Interviewer: How does a small protein grip an exposed strand edge, where backbone groups need hydrogen-bond partners and greasy side chains nearby need cover? The target is a CHAT domain-containing protein from Hyellaceae, possibly just one domain, and the binder has 72 residues.

Target: MATSRVDLLNPNPHTAYFSTIILEDRTAVIVNFPGGKTKIVWHKNKGKAAVTQEINQFRRGLENFYTQFDLALGQNLYRWLIQPFAKDLQQEQITTLVFIQDGLLRSIPMAALHDGKQFLIQKYAIALPLV

Starting binder: MRVVEVDYDEESKIAVLTVETDSGKRYKIDLDLSGHPVGTQIEEIDKEHGLEIVARLNEDGSFDIEIRELEV

Folding the sequences together gives this model.
Amino acid sequence: MATSRVDLLNPNPHTAYFSTIILEDRTAVIVNFPGGKTKIVWHKNKGKAAVTQEINQFRRGLENFYTQFDLALGQNLYRWLIQPFAKDLQQEQITTLVFIQDGLLRSIPMAALHDGKQFLIQKYAIALPLV
Amino acid sequence: MRVVEVDYDEESKIAVLTVETDSGKRYKIDLDLSGHPVGTQIEEIDKEHGLEIVARLNEDGSFDIEIRELEV
């Protein structure tokens, strides 16, 4: 284990940190991996209005307990928030996701995102900073 | 050290990264991606903060970035 001191830039070797920047006409998703590596993906179809609508639809699906649960809402969120990084998460042997949520995304229980086979919480430990 | 914010102007191809240190201090780093073929690496040395930044703009528009502390 005589590896580079650069690994100390993100000292949690199995943790990835997710941040989102929601702009009027697009959203950036930033993922910080161990070893000082970062991947940034832009979604030009996800401006503030589009994200607000998607979050409101998701929240209404959760609140309507007596209606049929619609996994598609959680799958749509997974597709643009998580899926672009899925191969990187496997390659970096990530077991824990930390979501540094901003604004609108704070209301989403990330554990309820679904990849089509399983919920996100079934594959990863999920942490939310208290601050 | 993490990248916590990004501002990218597709017309100028200049990205401004906000990097946060373990102590909570934030710095802005400019990356000029203009004039570089997609898929090539760009190296930037930030001597003021002792950082080396290696970046790549991918064909799908995503960025791959590595930040390293320079040895003293």
């Amino acid at each position: 284990m005589a590896t580079s001191r650069v690994d100390l830039l993100n000292p949690n070797p199995h943790t990835a940190y997710f941040s989102t920047i929601i702009l009027e006409d697009r959203t950036a998703v930033i993922v910080n991996f161990p070893g000082g590596k970062t991947k940034i993906v832009w979604h030009k179809n996800k401006g503030k209005a589009a994200v607000t609508q998607e979050i409101n639809q998701f929240r209404r699906g959760l609140e309507n307990f007596y209606t049929q649960f619609d996994l598609a809402l959680g799958q749509n969120l997974y597709r643009w928030l998580i899926q672009p990084f899925a191969k990187d998460l496997q390659q970096e042997q990530i077991t824990t996701l930390v979501f540094i949520q901003d604004g609108l995304l704070r209301s989403i229980p990330m554990a309820a995102l679904h990849d089509g086979k399983q919920f996100l919480i079934q594959k990863y430990a999920i942490a939310l900073p208290l601050v | 050290m993490r990248v916590v914010e990004v501002d990218y102007d597709e017309e100028s191809k200049i990205a401004v990264l906000t990097v946060e240190t373990d102590s909570g201090k934030r710095y802005k780093i400019d990356l000029d991606l203009s004039g570089h073929p997609v898929g090539t690496q760009i190296e930037e040395i930030d001597k003021e903060h002792g950082l080396e930044i290696v970046a790549r703009l991918n064909e799908d528009g995503s960025f791959d970035i590595e930040i390293r502390e320079l040895e003293v």

Designer: Every structure and outcome here is computed, not measured. Binder strand 6 pairs with the backbone of target Gly36, Thr38 and Ile40, while strand 1 covers target Ile30 and Trp42. Each variant builds on the best design so far, the template.

Interviewer: What about Val3→Met, Val6→Ala, Ile65→Phe and Ile67→Leu?

Designer: Val3 touches target Ile30 and Thr38, Val6 covers target Ile30, Ile40 and Trp42, and both isoleucines pair with the edge. The variant underperforms badly in silico, with no reliable placement. Shrinking Val6 may leave a cavity, though the substitutions cannot be separated.

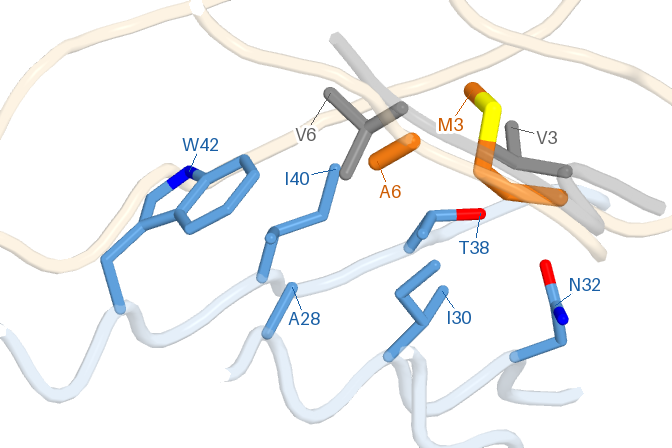
Val6→Ala and Val3→Met near target Ile30, Thr38, Ile40 and Trp42, with old side chains gray, new ones orange and target residues blue. Each close-up shows one of several predicted models, with close polar atoms joined by dashes; a bond that most other predictions lack is treated as absent in the text.

Interviewer: And Glu20→Leu with Glu66→Gln?

Designer: Glu20 has no lasting target contact, and Glu66 rests against target Lys37. This pair outperforms the start in silico and becomes the template. Gln66 hydrogen-bonds to the backbone of target Gly35, while Leu20 stays off the interface. An amide can donate a hydrogen bond where a carboxylate cannot, which may help, but Leu20 could contribute too.

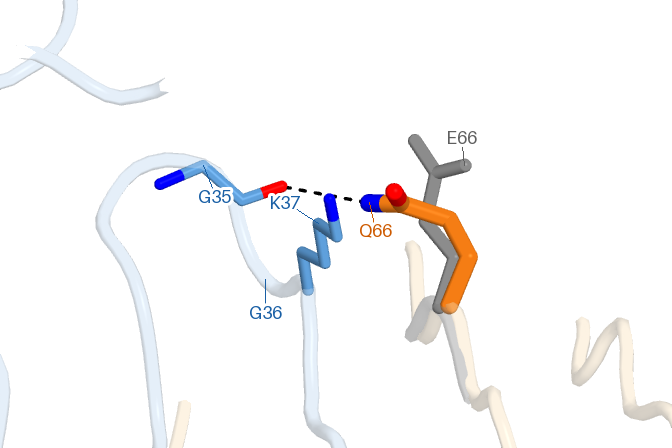
Glu66→Gln beside target Gly35, Gly36 and Lys37.

Interviewer: How do Val3→Phe, Glu5→Asp, Phe63→Leu and Asp64→Arg fare?

Designer: Val3 meets target Ile30 and Thr38, Phe63 lies on target Ile40, and both acids are peripheral. In silico, the variant underperforms. The binder shifts, and its Arg2 loses target Tyr17 and Asn32. Arg64 forms a salt bridge with target Asp88 but approaches target Lys39. That repulsion or the bulk of Phe3 may drive the shift.

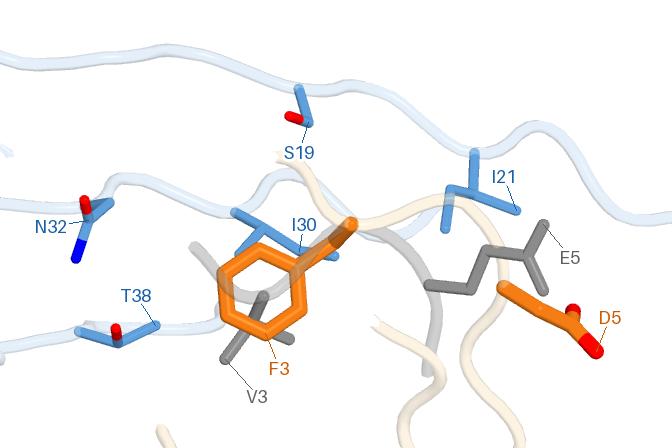
Val3→Phe and Glu5→Asp near target Ile21, Ile30 and Thr38, with the old binder overlaid on the new pose.

Interviewer: What happens with Arg2→Phe and Gln66→Phe?

Designer: Arg2 lies against target Tyr17 and Asn32, and Gln66 bonds to target Gly35. The pair underperforms in silico. Phe2 keeps those neighbours and adds target Asn10, while Phe66 rests on target Gly36 and Lys37. The added packing may not repay the lost polar interactions.

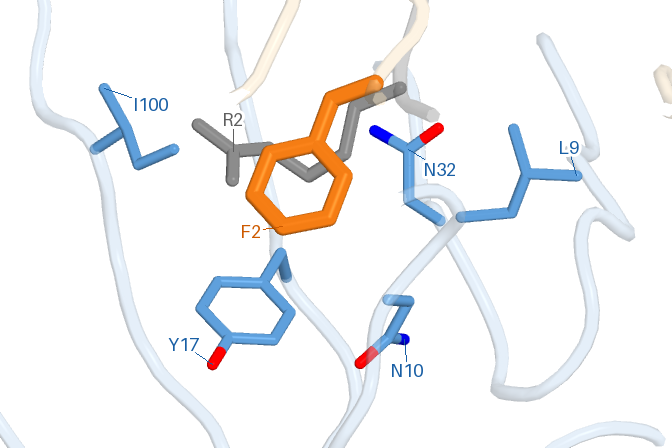
Arg2→Phe near target Asn10, Tyr17 and Asn32.

Interviewer: Take Tyr8→Leu, Ser62→Val, Asp64→Pro and Gln66→Asn.

Designer: Tyr8 contacts target Arg26 and Trp42, Ser62 meets target Val41, Asp64 grazes the edge, and Gln66 reaches target Gly35. This set underperforms severely in silico, and no convincing complex emerges. Proline lacks a backbone NH and may distort strand 6.

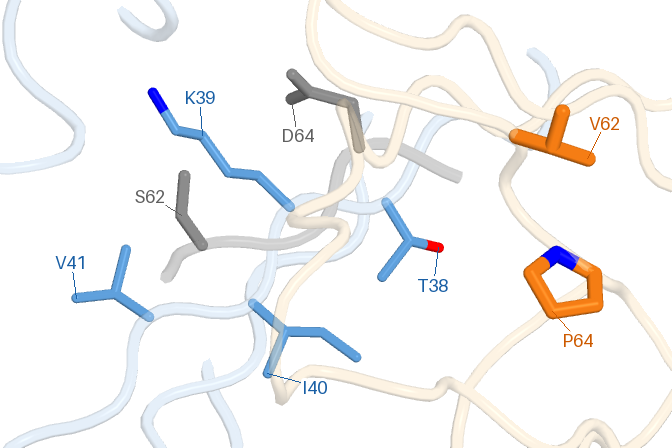
Ser62→Val and Asp64→Pro along target Thr38 to Val41, with the variant overlaid on the earlier pose.

Interviewer: What of Val4→Ala, Asp7→Phe, Leu17→Tyr and Gln66→Ile?

Designer: Val4 and Leu17 only brush the target, Asp7 forms a salt bridge with target Arg26, and Gln66 bonds to target Gly35. The variant underperforms by a wide margin in silico, leaving its position uncertain. Neither Phe7 nor Ile66 can supply those polar side-chain contacts, which is one possible cause.

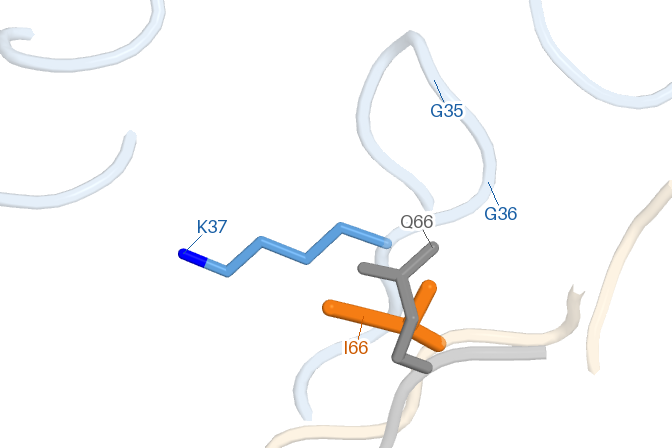
Gln66→Ile beside target Gly35, Gly36 and Lys37.

Interviewer: And Ile29→Val with Glu52→Lys?

Designer: Neither original residue consistently touches the target. The variant roughly matches the template in silico and is not carried forward. The replacements also stay off the interface, probably explaining the tie.

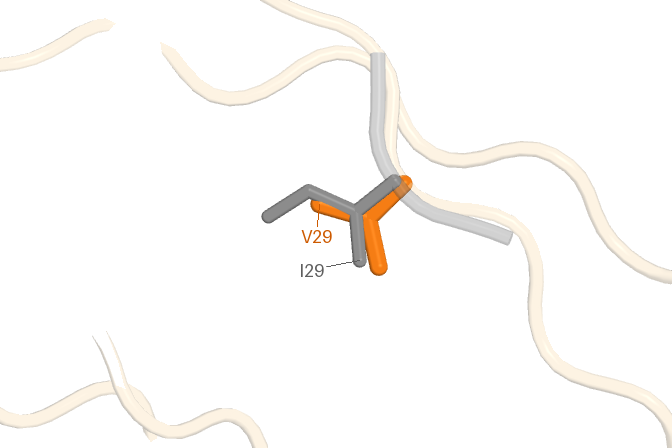
Ile29→Val, with no target residue close enough to draw.

Interviewer: How about Val6→Asp and Ile65→Val?

Designer: Val6 sits among target Ile30, Ile40 and Trp42, and Ile65 also leans on that Ile40. In silico this underperforms drastically, without a dependable pose. Burying a carboxylate in a greasy patch is probably costly, and the shorter Val65 may remove further cover.

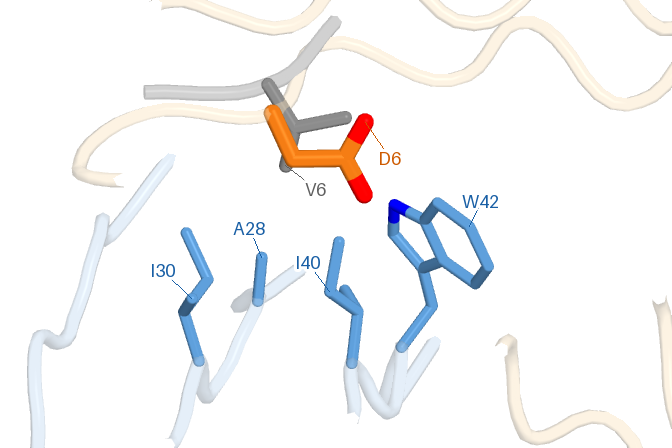
Val6→Asp among target Ala28, Ile30, Ile40 and Trp42.

Interviewer: Consider Arg2→Glu, Tyr8→Phe, Phe63→His and Asp64→Asn.

Designer: Arg2, Tyr8 and Phe63 rest on target Tyr17, Trp42 and Ile40 respectively, while Asp64 is marginal. The combination underperforms heavily in silico. No trustworthy contacts remain to explain why, although the charge reversal at binder position 2 is a candidate.

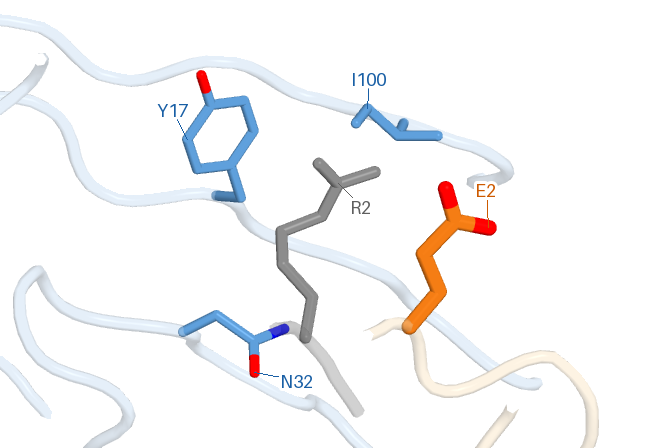
Arg2→Glu near target Tyr17, Asn32 and Ile100, with the variant overlaid on the earlier pose.

Interviewer: What comes of Glu5→Gln, Tyr8→Asp, Gly61→Val and Phe63→Gln?

Designer: Glu5 and Gly61 skim the target, while Tyr8 and Phe63 cover target Trp42 and Ile40. The variant greatly underperforms in silico and has no settled placement. Losing both rings may uncover the patch, or valine may not suit the backbone shape at Gly61.

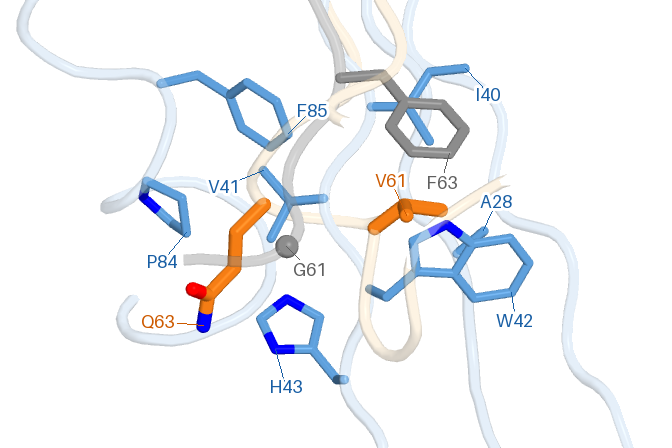
Phe63→Gln and Gly61→Val near target Ile40, Val41 and Trp42, with the variant overlaid on the earlier pose.

Interviewer: And Val4→Ile, Glu10→Lys, Ile65→Met and Gln66→Gly?

Designer: Val4 is peripheral, Glu10 forms a salt bridge with target Lys44, Ile65 covers target Ile40, and Gln66 bonds to target Gly35. In silico the set underperforms sharply, with no credible pose. Lys10 may repel its intended neighbour's positive charge, and glycine may loosen the pairing strand.

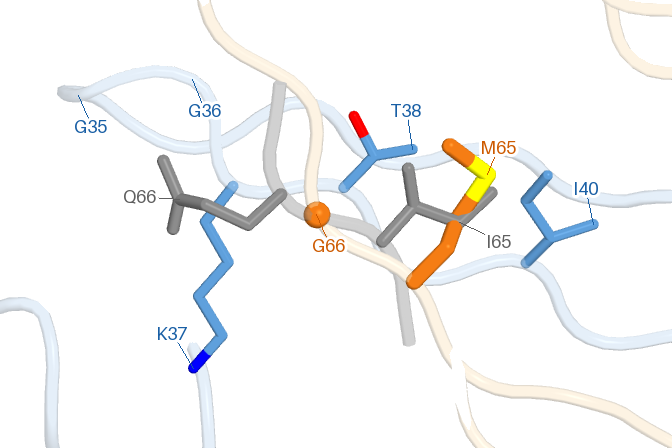
Ile65→Met and Gln66→Gly near target Gly35, Thr38 and Ile40, with the variant overlaid on the earlier pose.

Interviewer: What about Glu43→Pro, Val54→Thr, Phe63→Gln and Ile65→Phe?

Designer: Binder Glu43 and Val54 lie off the interface, while Phe63 and Ile65 both touch target Ile40. This variant outperforms in silico and becomes the template. Strand pairing persists, Gln63 hydrogen-bonds to target Trp42, and Phe65 covers target Ile40, though Tyr8 loses its backbone hydrogen bond with target Arg26. Pro43 and Thr54 make no lasting contact.

Moving the ring along the strand may preserve cover while allowing a polar contact. Gln63 and Phe65 each appear in an earlier losing variant, so context seems to matter.

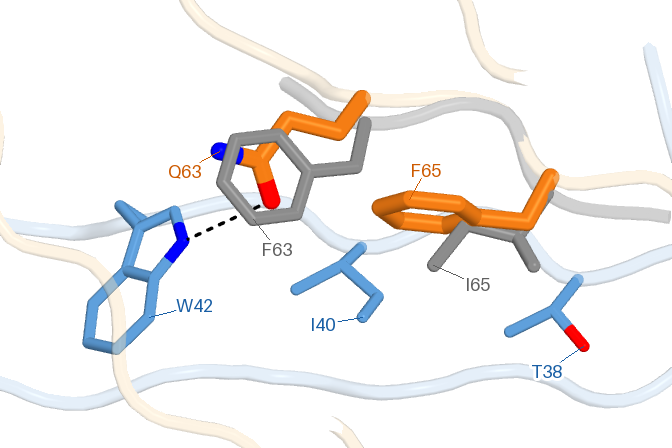
Phe63→Gln and Ile65→Phe beside target Thr38, Ile40 and Trp42.

Interviewer: How do Arg2→Met and Phe65→Ile compare?

Designer: Arg2 touches target Tyr17 and Asn32, and Phe65 covers target Ile40. The pair underperforms in silico. Both replacements keep those partners, and contacts even appear elsewhere, so the contacts alone do not explain the loss.

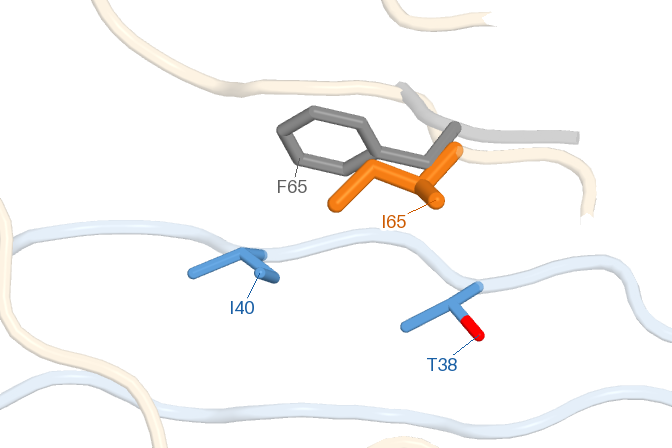
Phe65→Ile beside target Thr38 and Ile40.

Interviewer: And Tyr8→Leu with Phe65→Ile?

Designer: The old rings lie on target Trp42 and Ile40 respectively. This also underperforms in silico. Both contacts survive, and Leu8 regains the backbone hydrogen bond with target Arg26. The shared reversion suggests that phenylalanine fills position 65 better in this template, although neither variant isolates it.

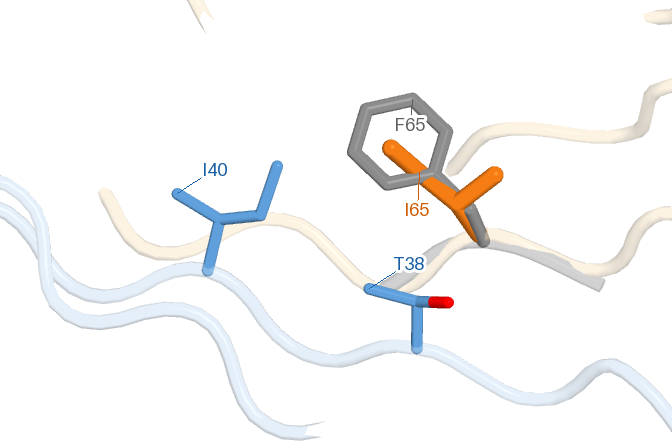
Phe65→Ile next to target Thr38 and Ile40.

Interviewer: Take Tyr8→Phe, Asp30→Thr, Gln63→Met and Glu71→Pro.

Designer: Tyr8 and Gln63 both contact target Trp42, while binder Asp30 and Glu71 are off the interface. The result is about level in silico, so the template stays. Phe8 still covers the tryptophan, Met63 keeps only its backbone pairing, and Thr30 and Pro71 stay clear. The hydrogen bond to target Trp42 therefore seems dispensable in this combination.

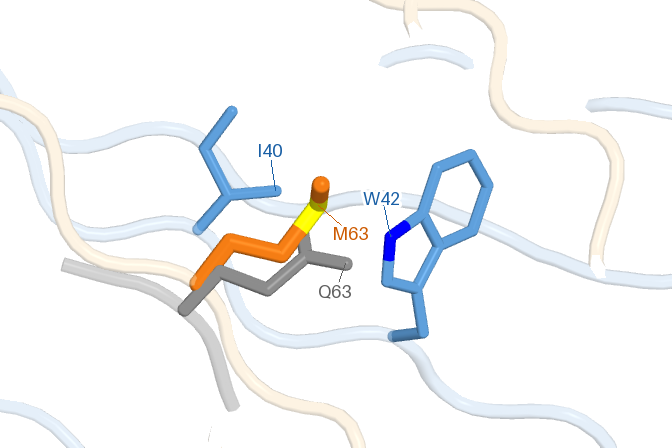
Gln63→Met near target Ile40 and Trp42.

Interviewer: What happens with Gln63→Tyr and Glu71→Asp?

Designer: Gln63 bonds to target Ile40 and Trp42, and Glu71 has no regular target partner. The variant underperforms by a large margin in silico. Tyr63 keeps the backbone pairing but loses the tryptophan bond, Asp71 stays clear, and Tyr8 regains target Arg26. Since Met63 loses the same bond without evident cost, a bulky ring near Phe65 is a likelier problem, though the contacts do not show it.

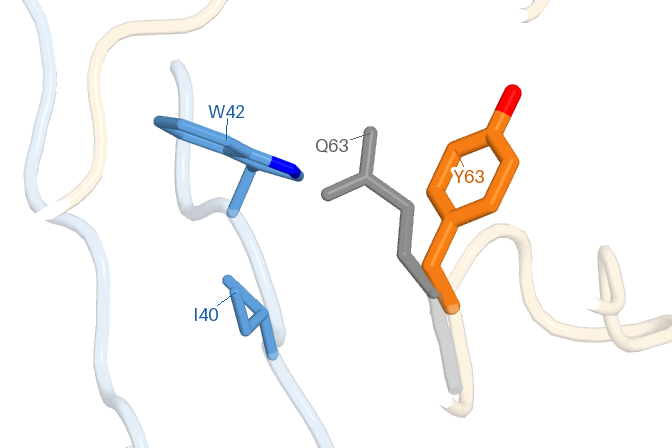
Gln63→Tyr near target Ile40 and Trp42.

Interviewer: Which design comes out best?

Designer: The one carrying Glu20→Leu, Glu43→Pro, Val54→Thr, Phe63→Gln, Ile65→Phe and Glu66→Gln. It far outperforms the start in silico, with a confidently predicted interface.

Final binder: MRVVEVDYDEESKIAVLTVLTDSGKRYKIDLDLSGHPVGTQIPEIDKEHGLEITARLNEDGSQDFQIRELEV

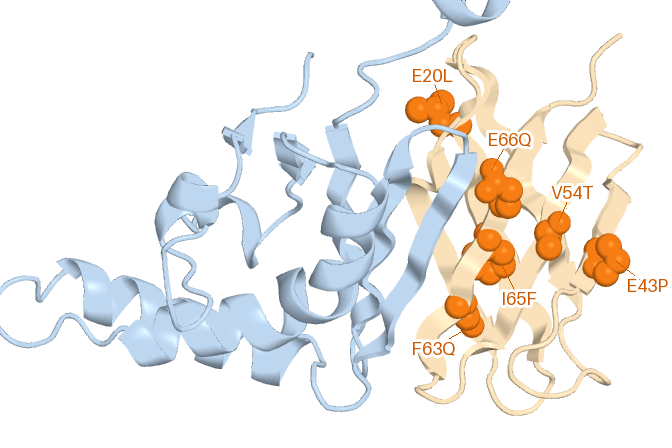
The final complex, with the target pale blue, the binder pale orange and side chains that differ from the start as orange spheres.

Interviewer: So what does this target want from a binder?

Designer: The predictions favor a regular strand whose positions 63, 65 and 67 pair with target Ile40, Thr38 and Gly36. Along it, they favor flexible glutamine or methionine at 63, phenylalanine at 65, and glutamine at 66 reaching target Gly35. On strand 1, the best design keeps compact valines at 3 and 6 over target Ile30 and an aromatic ring at 8 on target Trp42. At the rim, Arg2 meets target Tyr17, and acids at 7 and 10 face target Arg26 and Lys44.

The predictions disfavor charge or lost bulk at binder position 6, proline at 64, glycine at 66, tyrosine at 63 and reversed rim charges. Because the substitutions come in groups, each of these preferences remains an inference.